Substitutions in a minibinder modelled against a Saccharothrix immunity protein

A phenylalanine projecting from a helix, beside an exposed strand edge and an acidic loop, marked the binding site on immunity protein 35 of a Saccharothrix polymorphic toxin system. All structures and binding effects were computed rather than measured, and may be mistaken.

Target: MTATLADEVPEPGGSTSFAEAEFEALIQGILKEDPPRLFAIVEEYGEREDAHVGAWGLAFSDHAEVITTEGTLRVGTQSADSALRFFKAPNITPRVVWADGLDDTWSGVTR

Starting 65-residue binder: SNFSIAVDMEREELRAMIRLVRRYLERGKKNDEEVFEEAREVLKPFNGFSERELRILIKILMALL

A model of the two together, with the target as the first chain:
Amino acid sequence: MTATLADEVPEPGGSTSFAEAEFEALIQGILKEDPPRLFAIVEEYGEREDAHVGAWGLAFSDHAEVITTEGTLRVGTQSADSALRFFKAPNITPRVVWADGLDDTWSGVTR
Amino acid sequence: SNFSIAVDMEREELRAMIRLVRRYLERGKKNDEEVFEEAREVLKPFNGFSERELRILIKILMALL
């Protein structure tokens, strides 16, 4: 009687839920390390007469990416603030508005 | 220059915009409204490229070139 232990390998997939939980935790950790911040460039017309969203952007730790609401222009800059100069126009004052948390409709748990 | 741009514009139109902005800069003009008025007349039929975006593009090109 000669037993060969190697030829009784269990087929994969039977006990992978622990490995999946570890992988999901890894993913959550990656997302939390340095997530970008969502912002809008809001164009104020006159002196508080009207306002429109002129662009949306993501601010990373060392650069920002901004896309006009029309969707045909994208500009990469060093920061959200450094993009503002491109949106200046007569009677228009642009500003950065951080939107990460502006809309809490998905947050049923406020606290 | 510490910024970049991507534009959904026909290659020939973008090249025309670059040439216009370079000519303006070579003449020492710093008024991007004059560039905008000239560009609007030259590139009047834009598909999906608003006058607002044209103003923004001109400011970006003036800073880049």
């Amino acid at each position: 009687m000669t037993a060969t232990l190697a030829d009784e390998v269990p087929e994969p997939g039977g006990s992978t839920s622990f490995a999946e939980a570890e992988f999901e935790a890894l993913i959550q950790g990656i997302l939390k390390e340095d997530p970008p911040r969502l912002f809008a460039i809001v164009e104020e017309y006159g002196e508080r007469e009207d306002a429109h969203v002129g662009a949306w952007g993501l601010a990373f730790s060392d650069h920002a990416e901004v896309i006009t609401t029309e969707g045909t222009l994208r500009v990469g800059t060093q920061s959200a603030d450094s993009a503002l100069r491109f949106f200046k126009a007569p009677n228009i004052t642009p500003r950065v508005v951080w939107a990460d948390g502006l809309d809490d409709t998905w947050s049923g748990v406020t606290r | 220059s510490n910024f970049s741009i991507a534009v959904d514009m026909e290659r020939e139109e973008l090249r025309a915009m670059i040439r216009l902005v370079r000519r303006y800069l070579e003449r020492g003009k710093k008024n991007d409204e004059e560039v905008f008025e000239e560009a609007r007349e030259v590139l009047k039929p834009f598909n999906g490229f608003s006058e607002r975006e044209l103003r923004i593009l001109i400011k970006i090109l003036m800073a880049l070139l």

Binder S4, A6 and D8 paired through their backbones with target G76, R74 and T72. The binder's third helix presented R52 and E53 to the region around target E70, and I56, L57 and I60 to a hydrophobic patch formed by target L73, V75, F86 and F87. Each trial introduced substitutions into the best binder so far, termed the parent.

In trial 1, the predicted effect of A6V/E53W on binding was unfavorable. Valine preserved the contacts with target R74. Binder E53 had hydrogen-bonded to target T68 and T72, including the T72 backbone, whereas tryptophan kept only part of this network and leaned on target E70 and L73. Binder R52 also lost its bond to target T69. The added bulk probably compensated poorly for these polar contacts.

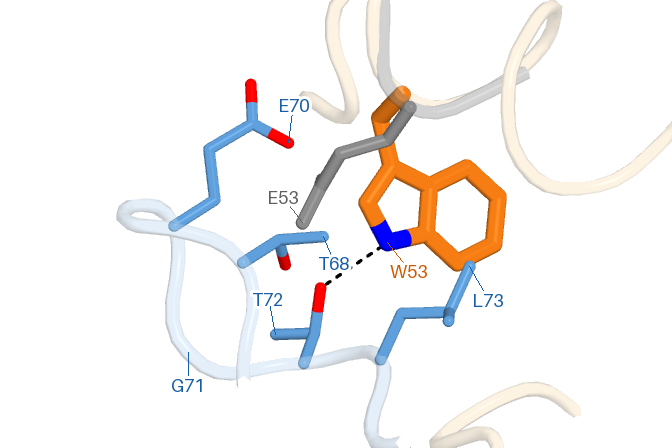
E53W near target T68, E70, T72 and L73, with the old side chain gray, the new one orange and target residues blue. These views use one predicted model apiece and draw its polar contacts as dashes; the description keeps to bonds found in a majority of the models.

For trial 2, our calculations indicated that E33W/F49L favored complex formation. In the second helix, glutamate had only grazed target P90, but tryptophan lay against both A89 and P90, nonpolar residues suited to an aromatic ring. Leucine maintained the loop's contact with target T72, and binder R55 gained a salt bridge to target E43. Both substitutions were carried forward, their separate contributions unknown.

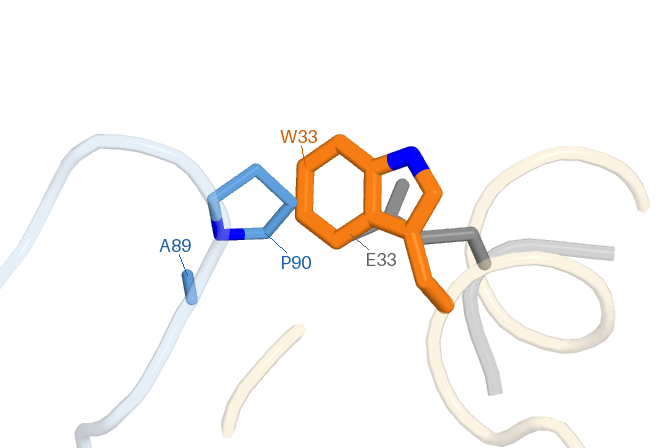
E33W beside target A89 and P90.

In trial 3, the model suggested that A6E/K59I left the strength of the interface about the same. Glutamate retained the backbone bond to target R74 without forming a salt bridge. Isoleucine touched target F86 as lysine had, but could not hydrogen-bond to the target K88 backbone, suggesting that this bond mattered little. The parent was retained.

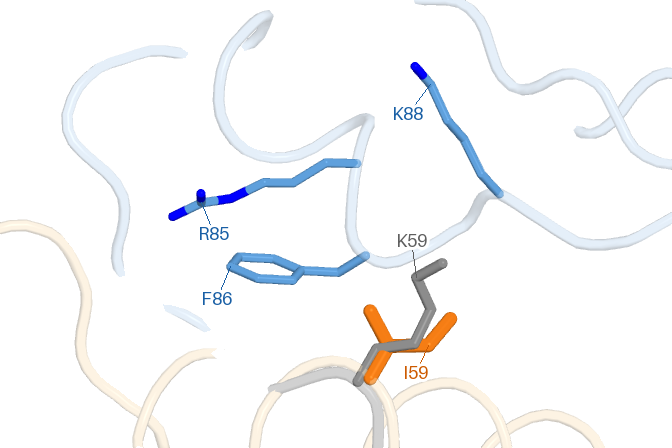
K59I near target R85, F86 and K88.

The effect of F3W/D8S/R52I/I60V on predicted binding in trial 4 was a reduction. Binder R52 had formed salt bridges with target E43 and E70 and hydrogen bonds with G54 and T69; isoleucine offered only nonpolar contact with target E43 and F87. Tryptophan lost target T77 and valine lost target V75, while serine preserved the backbone pairing. Any of these losses could have contributed.

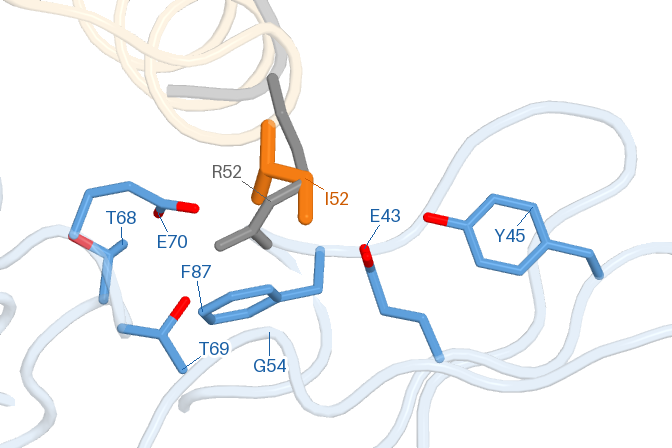
R52I among target E43, G54, T69, E70 and F87.

In trial 5, N2W/S50L/K59I/I60A had a strongly unfavorable computed effect on binding. Tryptophan, like asparagine, scarcely reached the target. Leucine removed the hydrogen bond from binder S50 to target E70, and isoleucine again removed the bond to target K88. Alanine fell short of target V75, and binder I56 lost target F86. Since K59I had been tolerated earlier, thinner hydrophobic packing and the lost serine bond were likelier causes.

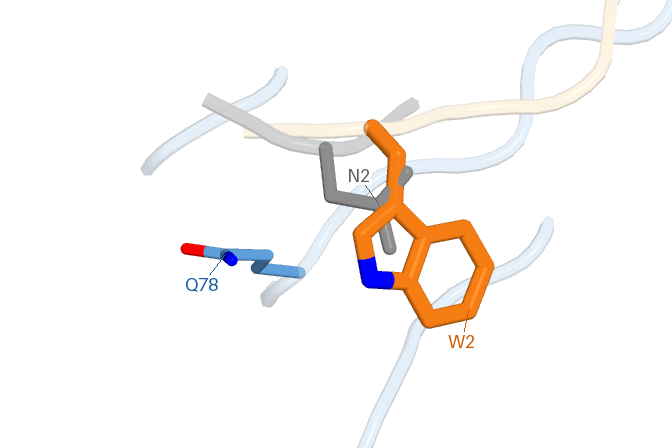
N2W beside target Q78.

Calculations for trial 6 indicated that L49F/R52F disfavored complex formation. Phenylalanine at binder position 52 rested against target E43, G54, T68 and F87 but supplied none of arginine's polar bonds. The restored F49 still touched target T72, although the backbone of binder G48 lost its bond to that residue. Nonpolar bulk appeared a poor match for this acidic region, but the reversion may have shared responsibility.

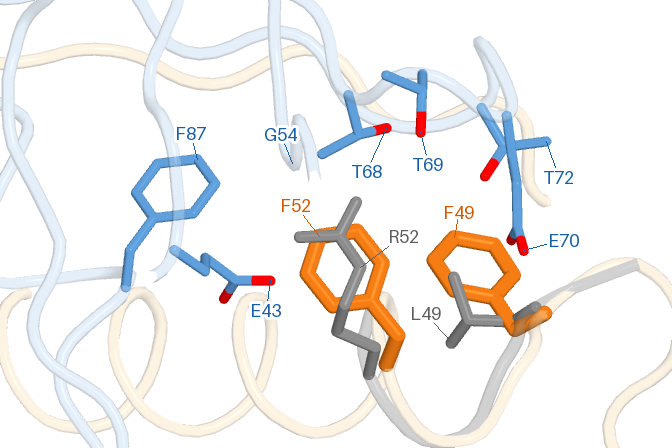
R52F and L49F near target E43, G54, T68, E70, T72 and F87.

According to the model, E53N/R55M/K59R/A63G greatly weakened the interface in trial 7. The binder could not be placed reliably, so its new contacts were unknown. In the parent, E53 had bonded to target T68, T72 and L73, R55 to target E43, and K59 to target K88, while A63 had brushed target F86. Asparagine was shorter than glutamate, methionine lacked charge, and glycine tends to destabilize helices, giving several possible causes.

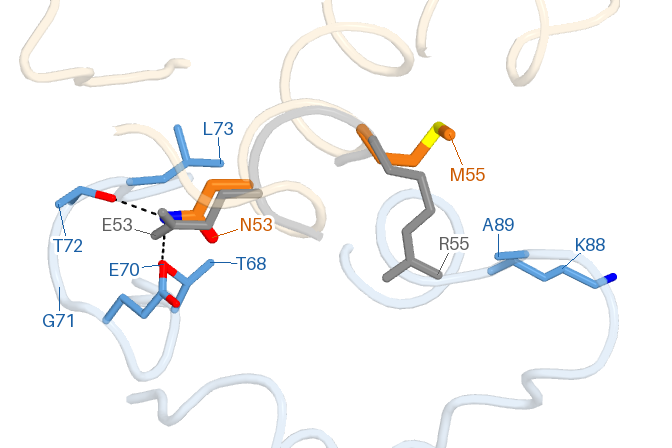
E53N and R55M near target T68, E70, T72, L73 and A89.

Judged against the parent, F3L/V7L/L49F/E53Q produced a large reduction in predicted binding in trial 8. Again no dependable arrangement of the complex emerged. Binder F3, V7 and L49 had contacted target T77/F86, L73 and T72, respectively. Glutamine should have relieved the like-charge approach of binder E53 to target E70, but would also have changed its hydrogen bonding. Every replacement of E53 had accompanied a decline, though never as the sole substitution.

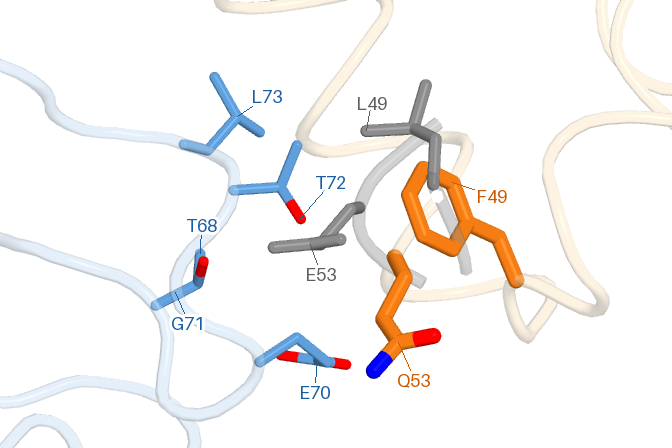
E53Q and L49F near target T68, E70, T72 and L73, with the variant superimposed on the parent's pose.

In trial 9, D8N/A63E was favorable for predicted binding. Near the end of the third helix, alanine had made only marginal contact with target F86; the longer glutamate lay against R85 and F86 and formed a salt bridge with R85. Asparagine kept the backbone bond to target T72 and added packing there. Charge pairing was a plausible source of the gain, and both substitutions entered the parent.

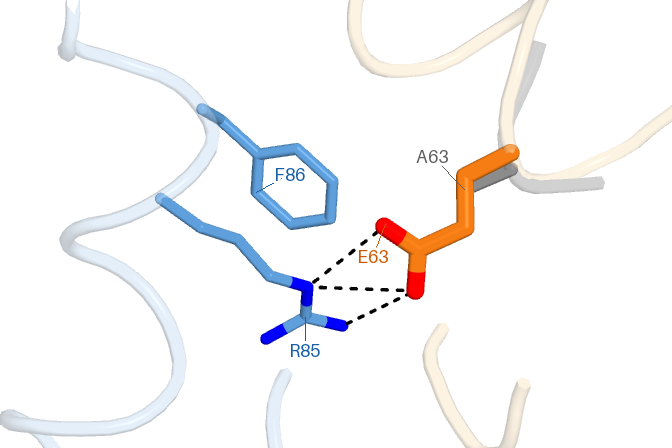
A63E beside target R85 and F86.

Our calculations in trial 10 indicated that F3Y/S4H disfavored association. Tyrosine kept target F86 but lost T77, as tryptophan had. Histidine preserved the backbone bond to target G76, packed against it and added a hydrogen bond to target E65. Contacts were also gained elsewhere, so the interface did not readily explain the decline.

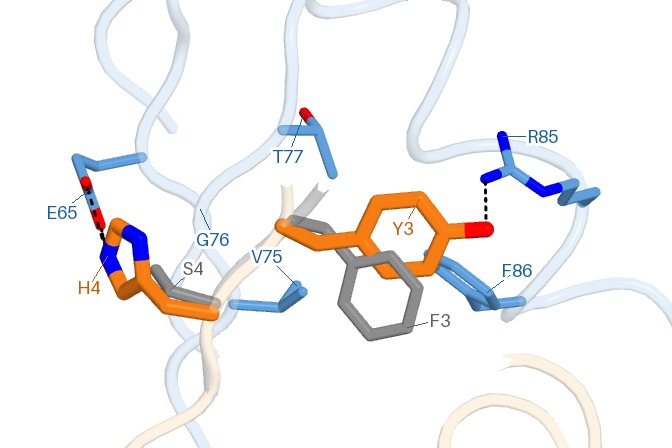
F3Y and S4H near target E65, G76, T77 and F86.

In trial 11, the model suggested that G48T/I56W severely weakened the interface. Threonine abolished the binder loop's backbone bond to target T72, perhaps because that bond required a conformation easier for glycine. Isoleucine had fitted among target L73, F86 and F87, whereas tryptophan left F86 and extended toward G54 and T68. The ring may have been too large for this central position.

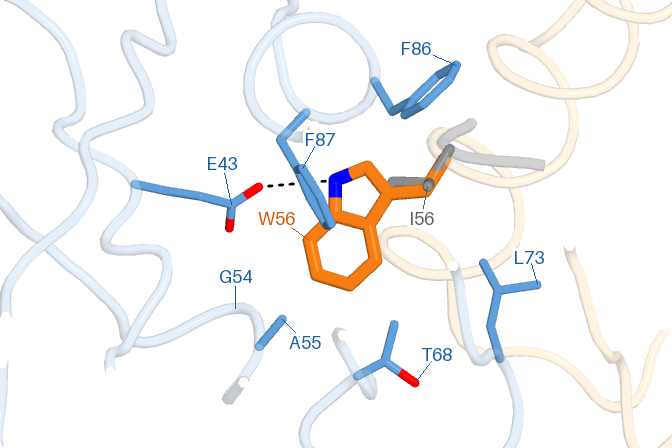
I56W among target G54, T68, L73, F86 and F87.

The computed effect of I5Y/A6E on binding in trial 12 was an improvement. Tyrosine gave up isoleucine's packing on target L73 and only skimmed R74 and V75. Glutamate now lay along target R74 and formed a salt bridge with it, while binder S4 gained a hydrogen bond to the same arginine. A6E had formed no such bridge in trial 3, so any benefit apparently depended on its surroundings. Both substitutions were kept.

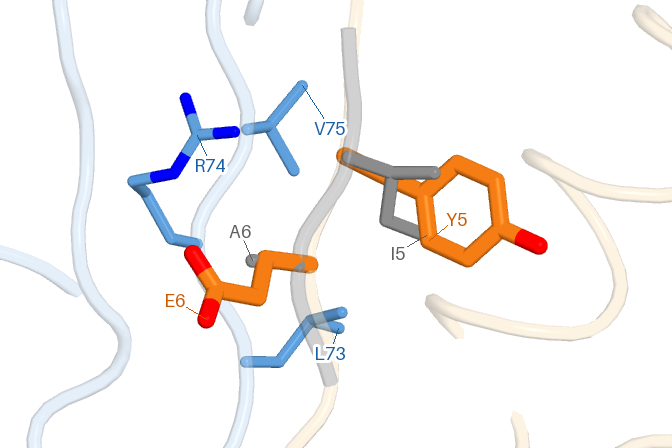
A6E and I5Y beside target L73, R74 and V75.

In trial 13, the predicted effect of F3Q/I60V on binding was unfavorable. Glutamine exchanged phenylalanine's packing on target T77 and F86 for a hydrogen bond to R85. Valine kept target F86 but touched V75 in place of L73, and binder S4 lost its bond to target R74. Removing nonpolar cover from target F86 may have cost more than the new bond returned.

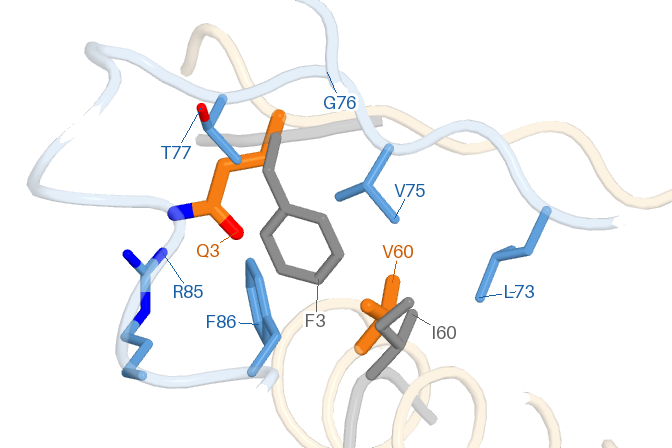
F3Q and I60V near target L73, V75, T77, R85 and F86.

Calculations for trial 14 indicated that F3L/E10P/A16K/P45G favored complex formation. Leucine retained target F86 while releasing T77, and binder I60 gained contact with target V75. The loss of T77 alone was therefore unlikely to explain the earlier declines. Binder positions 10, 16 and 45 had no persistent target contact before or after, and might have acted through the binder's fold. All four substitutions were carried forward.

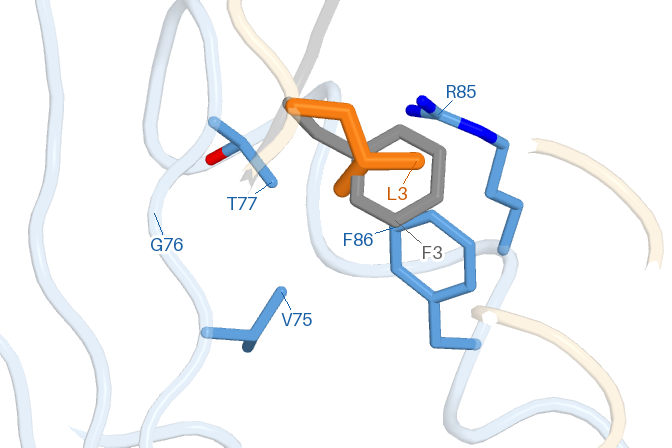
F3L near target V75, T77, R85 and F86.

In trial 15, the model suggested that V42A/I60V left binding essentially unchanged. Binder position 42, in the second helix, made no lasting target contact in either form. Valine at position 60 lost target L73 but kept V75 and F86. This tolerance pointed toward F3Q as the larger liability in trial 13, although the parents differed. Neither substitution was adopted.

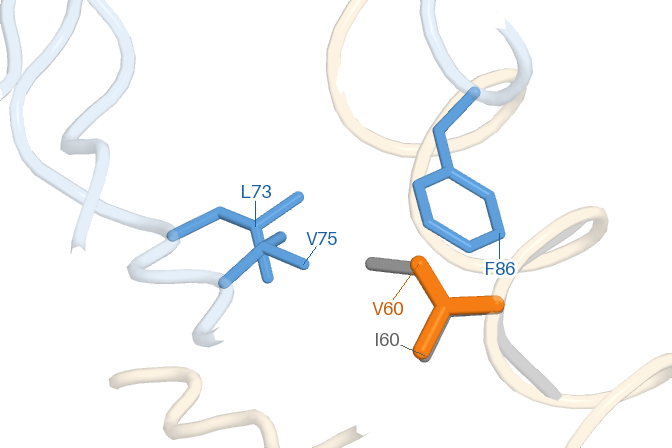
I60V among target L73, V75 and F86.

The effect of I56V/I60V on predicted binding in trial 16 was neutral. Binder V56 reached target L73, F86 and F87 just as isoleucine had, while V60 again lost L73. Binder R52 lost its bond to the target G54 backbone. The patch seemed to accommodate slightly smaller branched side chains, and the parent was retained.

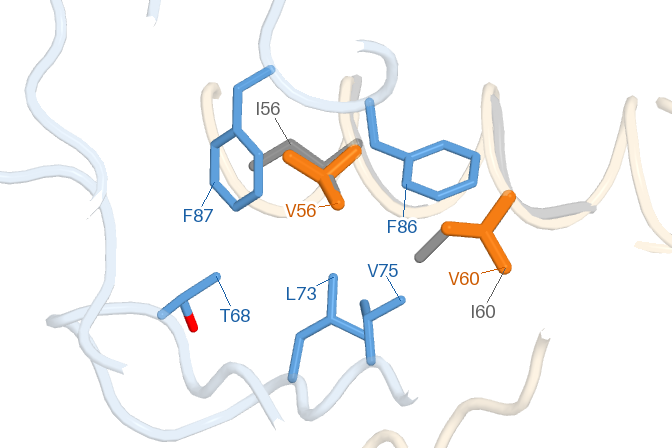
I56V and I60V among target L73, V75, F86 and F87.

In trial 17, R52D/R55Y had no clear effect on predicted binding. Aspartate relinquished all of arginine's contacts, including the salt bridges to target E43 and E70. Tyrosine kept target A89 but could not bridge to E43, and binder K59 gained a bond to the target F86 backbone. The contacts did not explain this tolerance, which argued against those salt bridges being essential. The parent was unchanged.

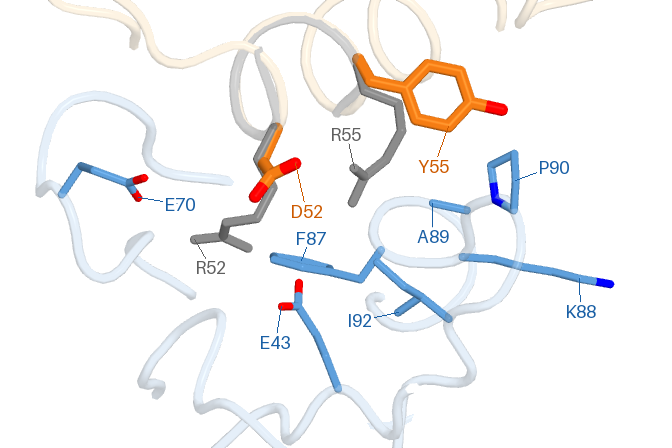
R52D and R55Y near target E43, E70, F87 and A89.

The best design overall came from trial 14 and carried F3L/I5Y/A6E/D8N/E10P/A16K/E33W/P45G/F49L/A63E. It had a confidently modelled interface and far better predicted binding than the starting binder.

Final binder: SNLSYEVNMPREELRKMIRLVRRYLERGKKNDWEVFEEAREVLKGFNGLSERELRILIKILMELL

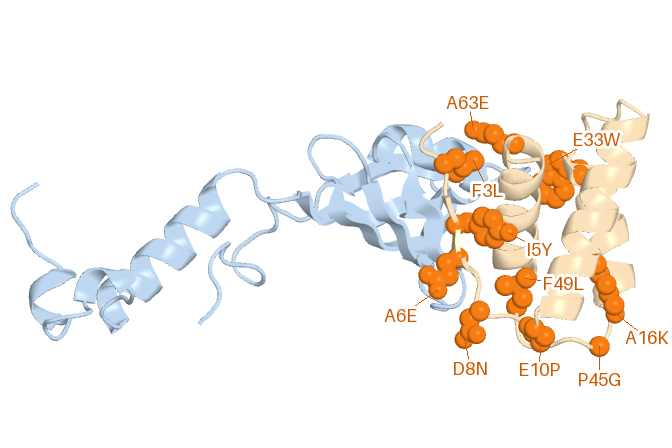
The final complex, with the target pale blue, the binder pale orange and side chains that differ from the start as orange spheres.

Overall, the predictions favored a binder that paired positions 4, 6 and 8 with the backbone of target G76, R74 and T72, and covered the patch around target F86 with medium aliphatic side chains. These were leucine at binder positions 3 and 57 and isoleucine or valine at 56 and 60. Favored designs also kept binder G48, S50 and E53 for hydrogen bonding to the target T68–T72 segment.

At the periphery, the predictions favored binder W33 against target P90, E63 opposite target R85 and E6 beside target R74, although the E6 salt bridge was absent from the final model. Arginine at binder position 52 complemented target E43 and E70, but was dispensable when replaced by aspartate alongside R55Y. The predictions argued against isoleucine or phenylalanine at 52, replacement of E53 or G48, tryptophan at 56, alanine at 60, and tryptophan, tyrosine or glutamine at 3. Each of these preferences was inferred from substitutions made in combination.